# Replacement trials on an antibody Fv against ribosomal protein bL17c

The target was bL17c, a protein of the large subunit of the chloroplast ribosome. Its site was a mostly helical surface, bordered by loops and strands, where hydrophobic side chains lay among acidic and basic ones.

Target sequence: MIDNGGRFFAMKHGRKIHRLSRPADQRRALLRGLTTQLLKHGRIKTTRAKASAMRKYVDKMITLAKEGSLHKRRQALGFIYEKQIVHALFAEVPERYGDRNGGYTRIIRTLPRRGDNAPMAYIELV

Starting Fv: VH: QVQLVQSGAEVKKPGASVKVSCKASGYQFTDYFINWVRQAPRQGLEWMGMINPDTGRTRYAQKFKDRVTMTRDTSTSTVYMELSSLRSEDTAVYYCARPGGTSVGDTRLAYWGQGTLVTVSS VL: DIVMTQTPLSLSVTPGQPASISCRSSESDVDEDPSLYAYWYLHKPGQPPQLLIYLLSNRASGVPDRFSGSGSGTDFTLKISRVEAEDVGVYYCMQRRKFLSTFGGGTKVEIK

Backbone model:
Amino acid sequence: MIDNGGRFFAMKHGRKIHRLSRPADQRRALLRGLTTQLLKHGRIKTTRAKASAMRKYVDKMITLAKEGSLHKRRQALGFIYEKQIVHALFAEVPERYGDRNGGYTRIIRTLPRRGDNAPMAYIELV
Amino acid sequence: QVQLVQSGAEVKKPGASVKVSCKASGYQFTDYFINWVRQAPRQGLEWMGMINPDTGRTRYAQKFKDRVTMTRDTSTSTVYMELSSLRSEDTAVYYCARPGGTSVGDTRLAYWGQGTLVTVSS
Amino acid sequence: DIVMTQTPLSLSVTPGQPASISCRSSESDVDEDPSLYAYWYLHKPGQPPQLLIYLLSNRASGVPDRFSGSGSGTDFTLKISRVEAEDVGVYYCMQRRKFLSTFGGGTKVEIK
Repeated sequence: MIDNGGRFFAMKHGRKIHRLSRPADQRRALLRGLTTQLLKHGRIKTTRAKASAMRKYVDKMITLAKEGSLHKRRQALGFIYEKQIVHALFAEVPERYGDRNGGYTRIIRTLPRRGDNAPMAYIELV
Repeated sequence: QVQLVQSGAEVKKPGASVKVSCKASGYQFTDYFINWVRQAPRQGLEWMGMINPDTGRTRYAQKFKDRVTMTRDTSTSTVYMELSSLRSEDTAVYYCARPGGTSVGDTRLAYWGQGTLVTVSS
Repeated sequence: DIVMTQTPLSLSVTPGQPASISCRSSESDVDEDPSLYAYWYLHKPGQPPQLLIYLLSNRASGVPDRFSGSGSGTDFTLKISRVEAEDVGVYYCMQRRKFLSTFGGGTKVEIK
């Protein structure tokens, strides 16, 4: 079994690229964490790239809660790390965002991070 | 910076109505629900309901739903709570409050107005 | 609807000693743990209520770490590890579900 930093070489025919795994697993864990923190705190500061990447996942979680079924709740429990946040989301979102279709976050640019000059931003729930 | 400033104390007779105002400043008024909570003398806190200032939609506690009306005026950033058919039991301090932020499950009732004493006596 | 039963009704504490306040939710008509929606407030005379704990165990900004919240099921607890003079007041638990909020009856804490 071959897996390494460039493990996607084994795409065959194959079928495997994505690896899929290490970078994808780490990226998924990062996005789950950022989404959980945003929902928990309402506003977080992170790099602009991370803020942009997490938006679609935040939108998906809110959409699941608008639909509100047990199946959708289980999907959210599989993504969001803290279950109390999932329960609060499903209780609150239908009334909070029922009349809104998308646009559940706002990104506000801040000064670049000192040291490496990384573009920074706040991302917040509307 | 966030402020909720309420109208002054009122004295009412039984059967009358009272309308308490809550003026918001220091934030985007339509972004946060405003809640109303009261406390009668020697009693605990009692949640009355809330209003979405963006849409005007309300949710009221069952105890008050037939007597309370909450409204808002976005041009003045002000919400109003009107309680009708007043009784002596409605003597209380009435507070408006908003969430601390936009978090899910929010920190409901984090910023509070100063309170408005309403006294109902014959 | 939810009734929040809070005990004790009053508590007289020697400064520096711990205090513990309990709250019970009358019902869970949902499939999740009701304690997850628990909040704690301190109300001092002449001031608006102050949020201490939200969502069971998270301290609000500026609240000292001697305050902690915990619980499960329909039962939840506020603990003060060392009561200080500024902690005097009436403590309320609250639960918020389905856009409805309900306070407990309150616990008066005073210094002995």

Every structure and binding outcome here came from computation, not from experiment. Numbering is sequential along each chain. Binder residues are marked VH or VL, and all others belong to the target.

In the starting model, CDR-H3 lay across the site: VH V104 rested against target L39, A88 and L89, and VH T102 against L125. Salt bridges joined VH R57 to D99, VH R59 to E95, VL E32 to R73 and VL R96 to E92. Each trial was compared with the parent sequence, meaning the best design up to that point.

## Trial 1

VH Q28I/VL R96K was predicted to stabilize the complex. In CDR-H1, VH Q28 had made no steady contact, and isoleucine only grazed target R106. In CDR-L3, the shorter lysine lost the arginine's salt bridge to E92, while elsewhere VH F33 gained packing against target R96. That packing may have offset the loss, but neither replacement could be credited alone. Both entered the parent sequence.

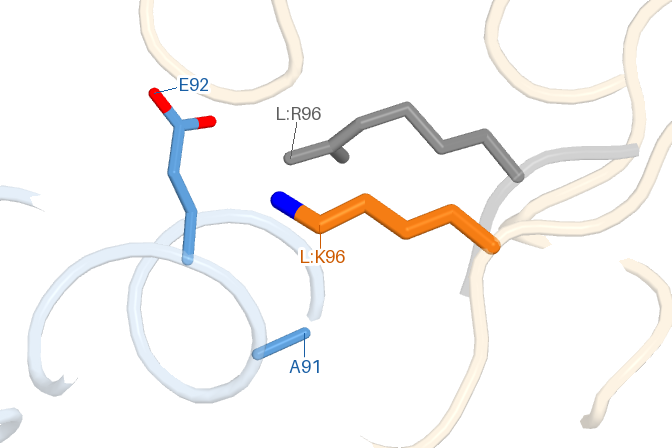
VL R96K near target A91 and E92, with the old side chain gray, the new one orange and target residues blue. The close-ups each come from a single predicted structure, whose polar contacts are dashed; the text follows the consensus of the predictions, so the two can differ.

## Trial 2

VH R59K/VL L36N left predicted stability about the same. Lysine preserved the CDR-H2 salt bridge to E95 and also packed against it, suggesting that either positive side chain could serve. In CDR-L1, the polar asparagine gave up leucine's packing on H87, and VL Y37 lost its hydrogen bond to the H87 backbone. The parent sequence was kept.

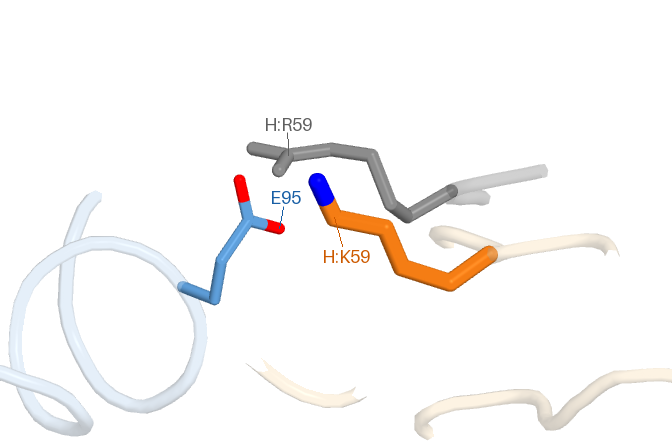
VH R59K beside target E95.

## Trial 3

VH I28T/VH S103L was predicted to destabilize the complex greatly and was dropped. In the parent sequence, VH I28 had brushed R106, and VH S103 in CDR-H3 had rested against H41. The variant could not be placed reliably, so its contacts were unknown. Leucine may have been too bulky for the serine's space, although its effect was not isolated.

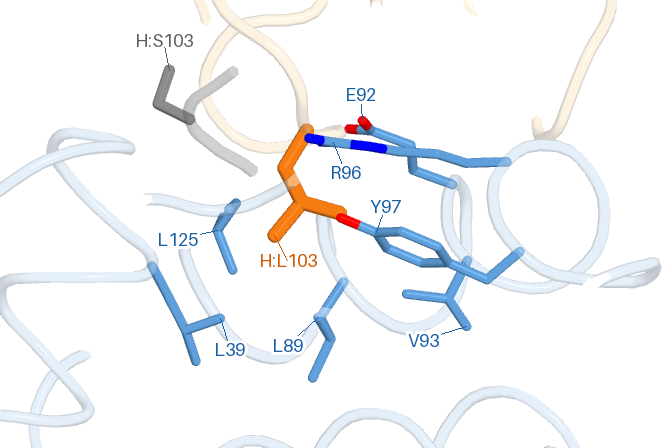
VH S103L laid onto the parent's pose, with target residues including L39, L89, E92 and R96.

## Trial 4

With VL Y37F/VL F99Y, the modelled complex was about as stable as before. Removing the hydroxyl at VL 37 removed the hydrogen bond to the H87 backbone, but the ring still contacted H87 and A91 and added A88. In CDR-L3, the new tyrosine retained packing on E95 and hydrogen-bonded to its backbone. These changes may have balanced, and neither was carried forward.

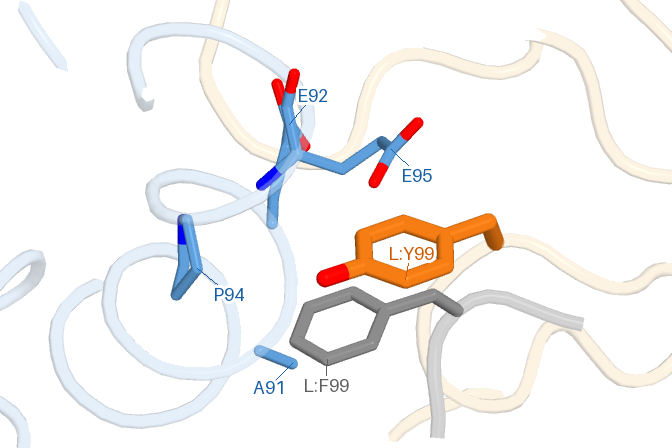
VL F99Y with target A91, E92, P94 and E95.

## Trial 5

The prediction for VH D106E/VL L55T was a less stable complex, so the parent sequence stood. Either acid at VH 106 in CDR-H3 only skimmed E92. In CDR-L2, leucine had lightly touched Q84 and A88, whereas threonine packed against A88. VL Y37 lost its hydrogen bond to H87, but that loss had been tolerated earlier, so the contacts did not explain the result.

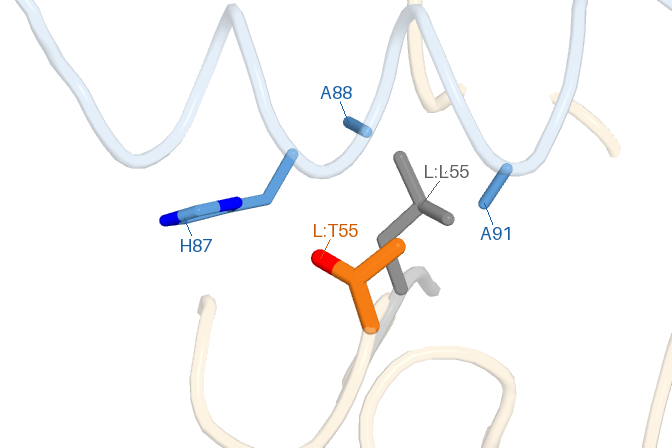
VL L55T near target H87, A88 and A91, with the old binder laid onto the new pose.

## Trial 6

VH G105R/VL L36I was predicted to destabilize the complex. The backbone of VH G105 in CDR-H3 had hydrogen-bonded to E92, and VL L36 had lain against H87. No dependable pose emerged for the variant. Although arginine could in principle pair with E92, adding a side chain may have crowded the loop or restricted its shape. Both replacements were set aside.

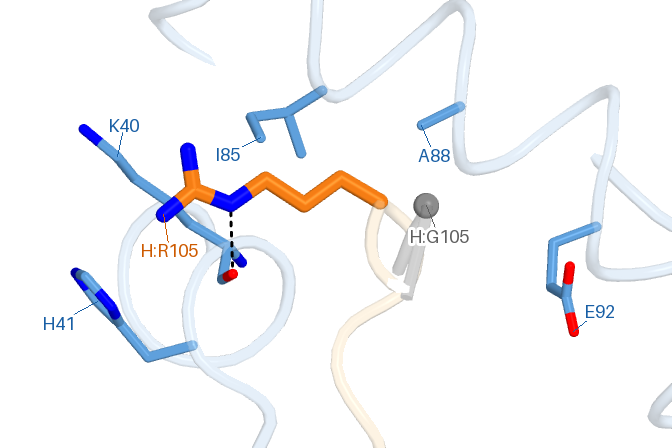
VH G105R among target K40, H41, I85, A88 and E92.

## Trial 7

For VH T102D/VH S103Y, the predicted destabilization was large. VH T102 had packed against L125 and hydrogen-bonded to the G42 and L125 backbones, with its own backbone bonded to target R96. VH S103 had contacted H41. The new arrangement was uncertain, but a charge beside hydrophobic L125, a large ring in place of serine, or both could have disrupted CDR-H3. Neither was kept.

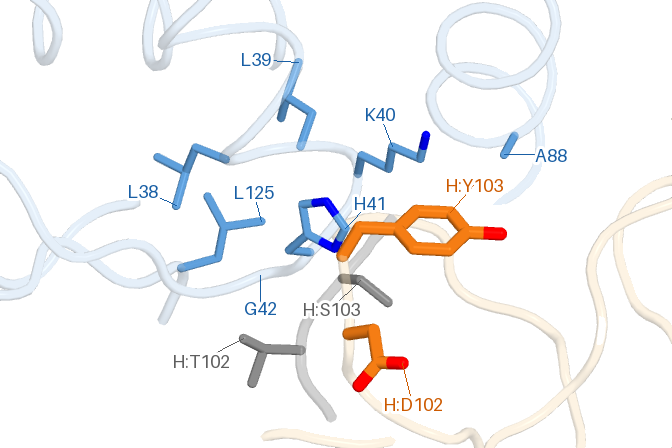
VH T102D/VH S103Y with target residues including L39, H41, G42 and L125.

## Trial 8

VH G105T/VL L55E was expected to destabilize the complex severely and was discarded. No reliable model showed what became of the glycine's hydrogen bond to E92 or the leucine's light contact with Q84 and A88. Together with trial 6, this suggested that VH 105 needed glycine's size or flexibility, though a new charge near A88 might also have been costly.

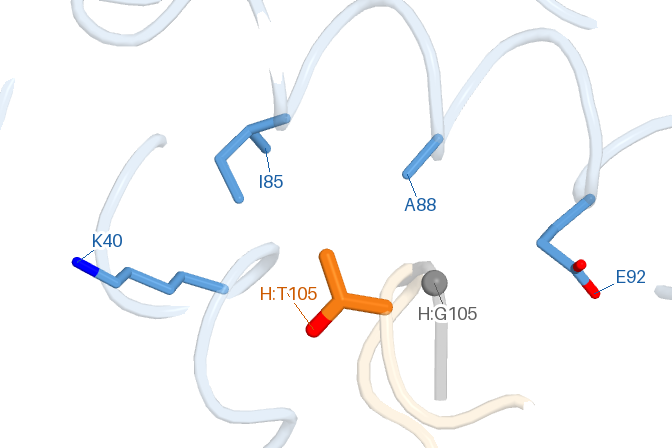
VH G105T near target K40, I85, A88 and E92.

## Trial 9

VH D31Y/VL L55N brought a steep fall in predicted stability, leaving the parent sequence in place. VH D31 in CDR-H1 had formed a salt bridge with R106, which neutral tyrosine could not reproduce. Asparagine put a polar group where leucine had approached Q84 and A88. Either change could have mattered, and the variant's position was too uncertain to show new contacts.

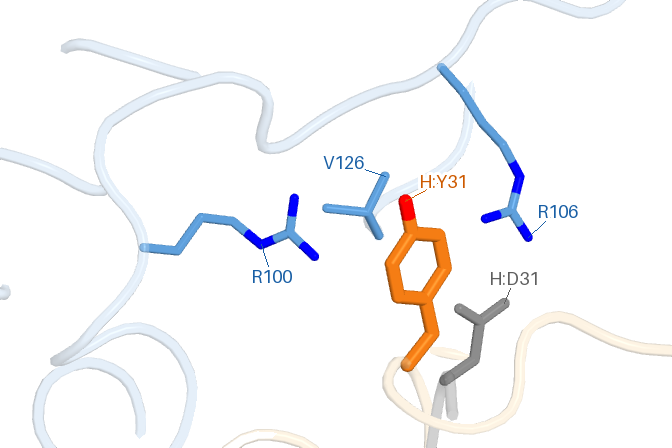
VH D31Y with target R100, R106 and V126.

## Trial 10

VH T58Y/VL Y37F made no appreciable difference to predicted stability and was not retained. Neither side chain at VH 58 in CDR-H2 steadily touched the target. Phenylalanine at VL 37 lost tyrosine's hydrogen bond and packing with H87, kept A91 and gained A88. Elsewhere, VH I28 settled against R106 and VH D31 against V126, without evident net benefit.

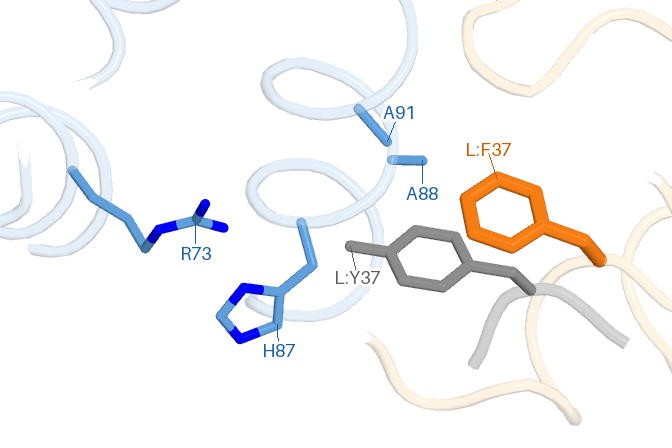
VL Y37F beside target R73, H87, A88 and A91.

## Trial 11

Destabilization was predicted for VH N52T/VL L36N. VH N52 in CDR-H2 had only just reached target R96, and VL L36 had contacted H87; the variant gave no trustworthy pose. VL L36N had been tolerated in trial 2, which hinted that branched threonine suited CDR-H2 poorly, although the different pairing left this unproven. The parent sequence was unchanged.

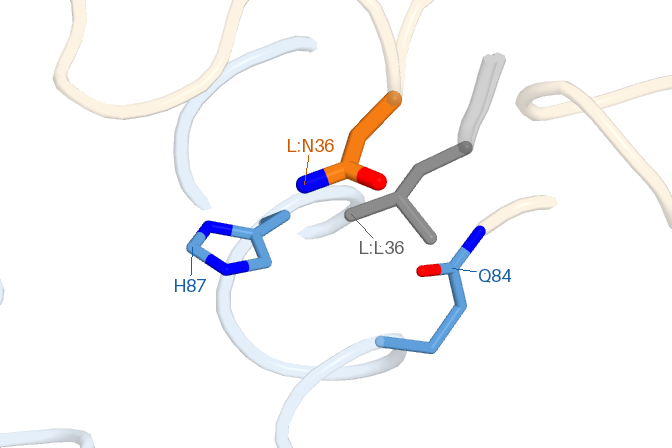
VL L36N near target Q84 and H87.

## Trial 12

VH T55S/VL Y37F was predicted to stabilize the complex and became the parent sequence. Serine in CDR-H2 packed against D99, as threonine had. VL F37 contacted A88 in place of tyrosine's contacts with H87 and A91, and VL E32 lost its salt bridge to R73. These contacts did not account for the gain. Earlier pairs containing VL Y37F had been neutral, so its partner may have mattered, but VH T55S was never tried alone.

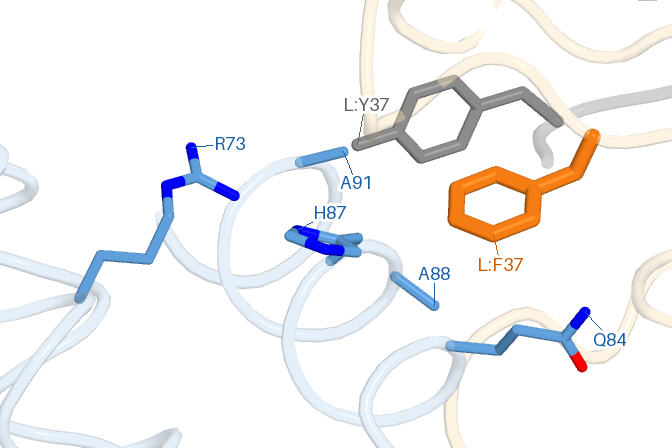
VL Y37F with target R73, Q84, H87, A88 and A91.

## Trial 13

With VH R59H/VH S103E, the complex was predicted to be far less stable, and the pair was dropped. VH R59 had packed and formed a salt bridge with E95, and VH S103 had rested on H41. New contacts could not be assigned with confidence. Mostly neutral histidine would probably weaken the charge pairing, while glutamate, like leucine and tyrosine before it, may have overfilled VH 103.

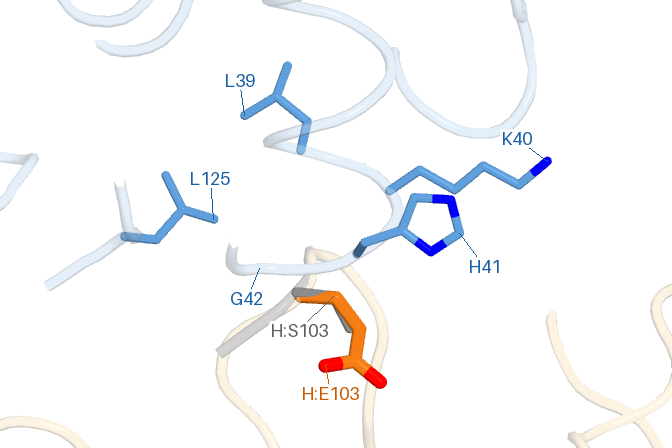
VH S103E among target L39, K40, H41, G42 and L125.

## Trial 14

VH T102M/VL Y54S was predicted to stabilize the complex and was carried forward. Methionine gave up threonine's hydrogen bonds to the G42 and L125 backbones but kept the backbone bond to target R96. Its longer, nonpolar side chain packed against R96 and V126 as well as L125. Framework position VL 54 made no steady contact before or after.

The pose also shifted. VH F33 and VH M50 gained packing on E95, and the VH S103 backbone bonded to target R96, while VH R59 lost its contacts with E95 and VL F99 left E92. Broader nonpolar packing plausibly helped, though the replacements were not separated.

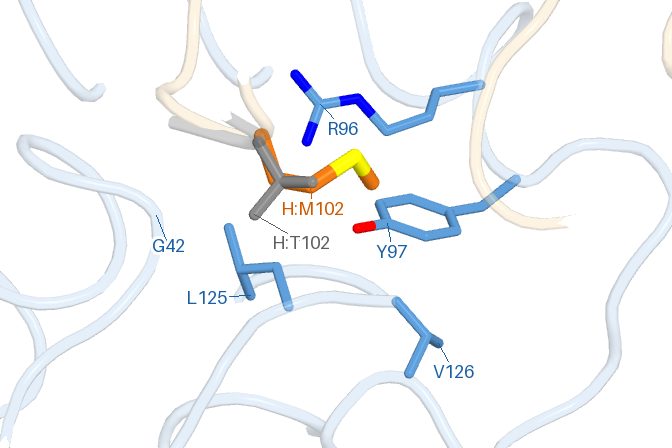
VH T102M with target G42, R96, Y97, L125 and V126.

## The resulting design

The best design combined VH Q28I/T55S/T102M with VL Y37F/Y54S/R96K. It was predicted to form a much more stable complex than the start, with moderate confidence in the modelled interface. Salt bridges from VL E32 to R73 and VL K96 to E92 were present in this model, so their earlier absence was not lasting.

Final Fv: VH: QVQLVQSGAEVKKPGASVKVSCKASGYIFTDYFINWVRQAPRQGLEWMGMINPDSGRTRYAQKFKDRVTMTRDTSTSTVYMELSSLRSEDTAVYYCARPGGMSVGDTRLAYWGQGTLVTVSS VL: DIVMTQTPLSLSVTPGQPASISCRSSESDVDEDPSLFAYWYLHKPGQPPQLLISLLSNRASGVPDRFSGSGSGTDFTLKISRVEAEDVGVYYCMQKRKFLSTFGGGTKVEIK

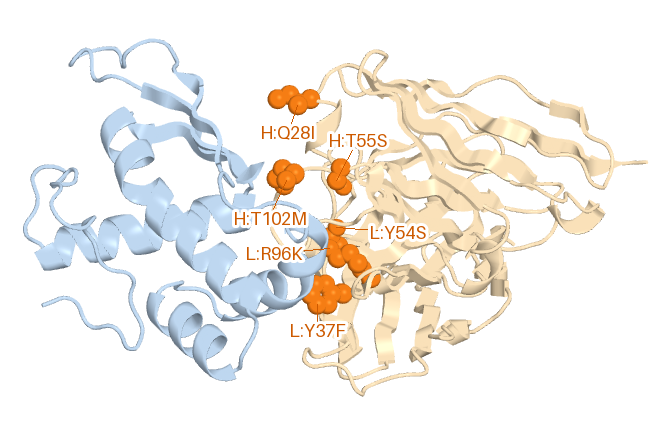
The whole final complex, with the target pale blue, the binder pale orange and side chains that differ from the start as orange spheres.

## What the predictions favored

At the center, the predictions favored a CDR-H3 that alternated nonpolar and small residues. VH M102 lay against L125 and V126, and VH V104 against L39, A88 and L89, while VH S103 and VH G105 made backbone hydrogen bonds to target R96 and E92. Nearby, hydrophobic VL L36 and VL F37 covered H87, A88 and A91, and VH F33, VH M50 and VL F99 packed around E95.

Around this core, the favored design matched the target's charges. Acidic VH D31, VH D54 and VL E32 faced R106, R100 and R73, and basic VH R57, VH R108 and VL K96 faced D99, E95 and E92. Small, polar VH N52 and VH S55 hydrogen-bonded to D99.

The predictions disfavored variants with larger residues at VH 103 or VH 105, an acid at VH 102, tyrosine in place of VH D31, threonine at VH 52 or polar replacements for VL L55. Because every replacement was tried in a pair, these cautions remained inferences, best supported where they recurred, as with keeping VH 103 and VH 105 small.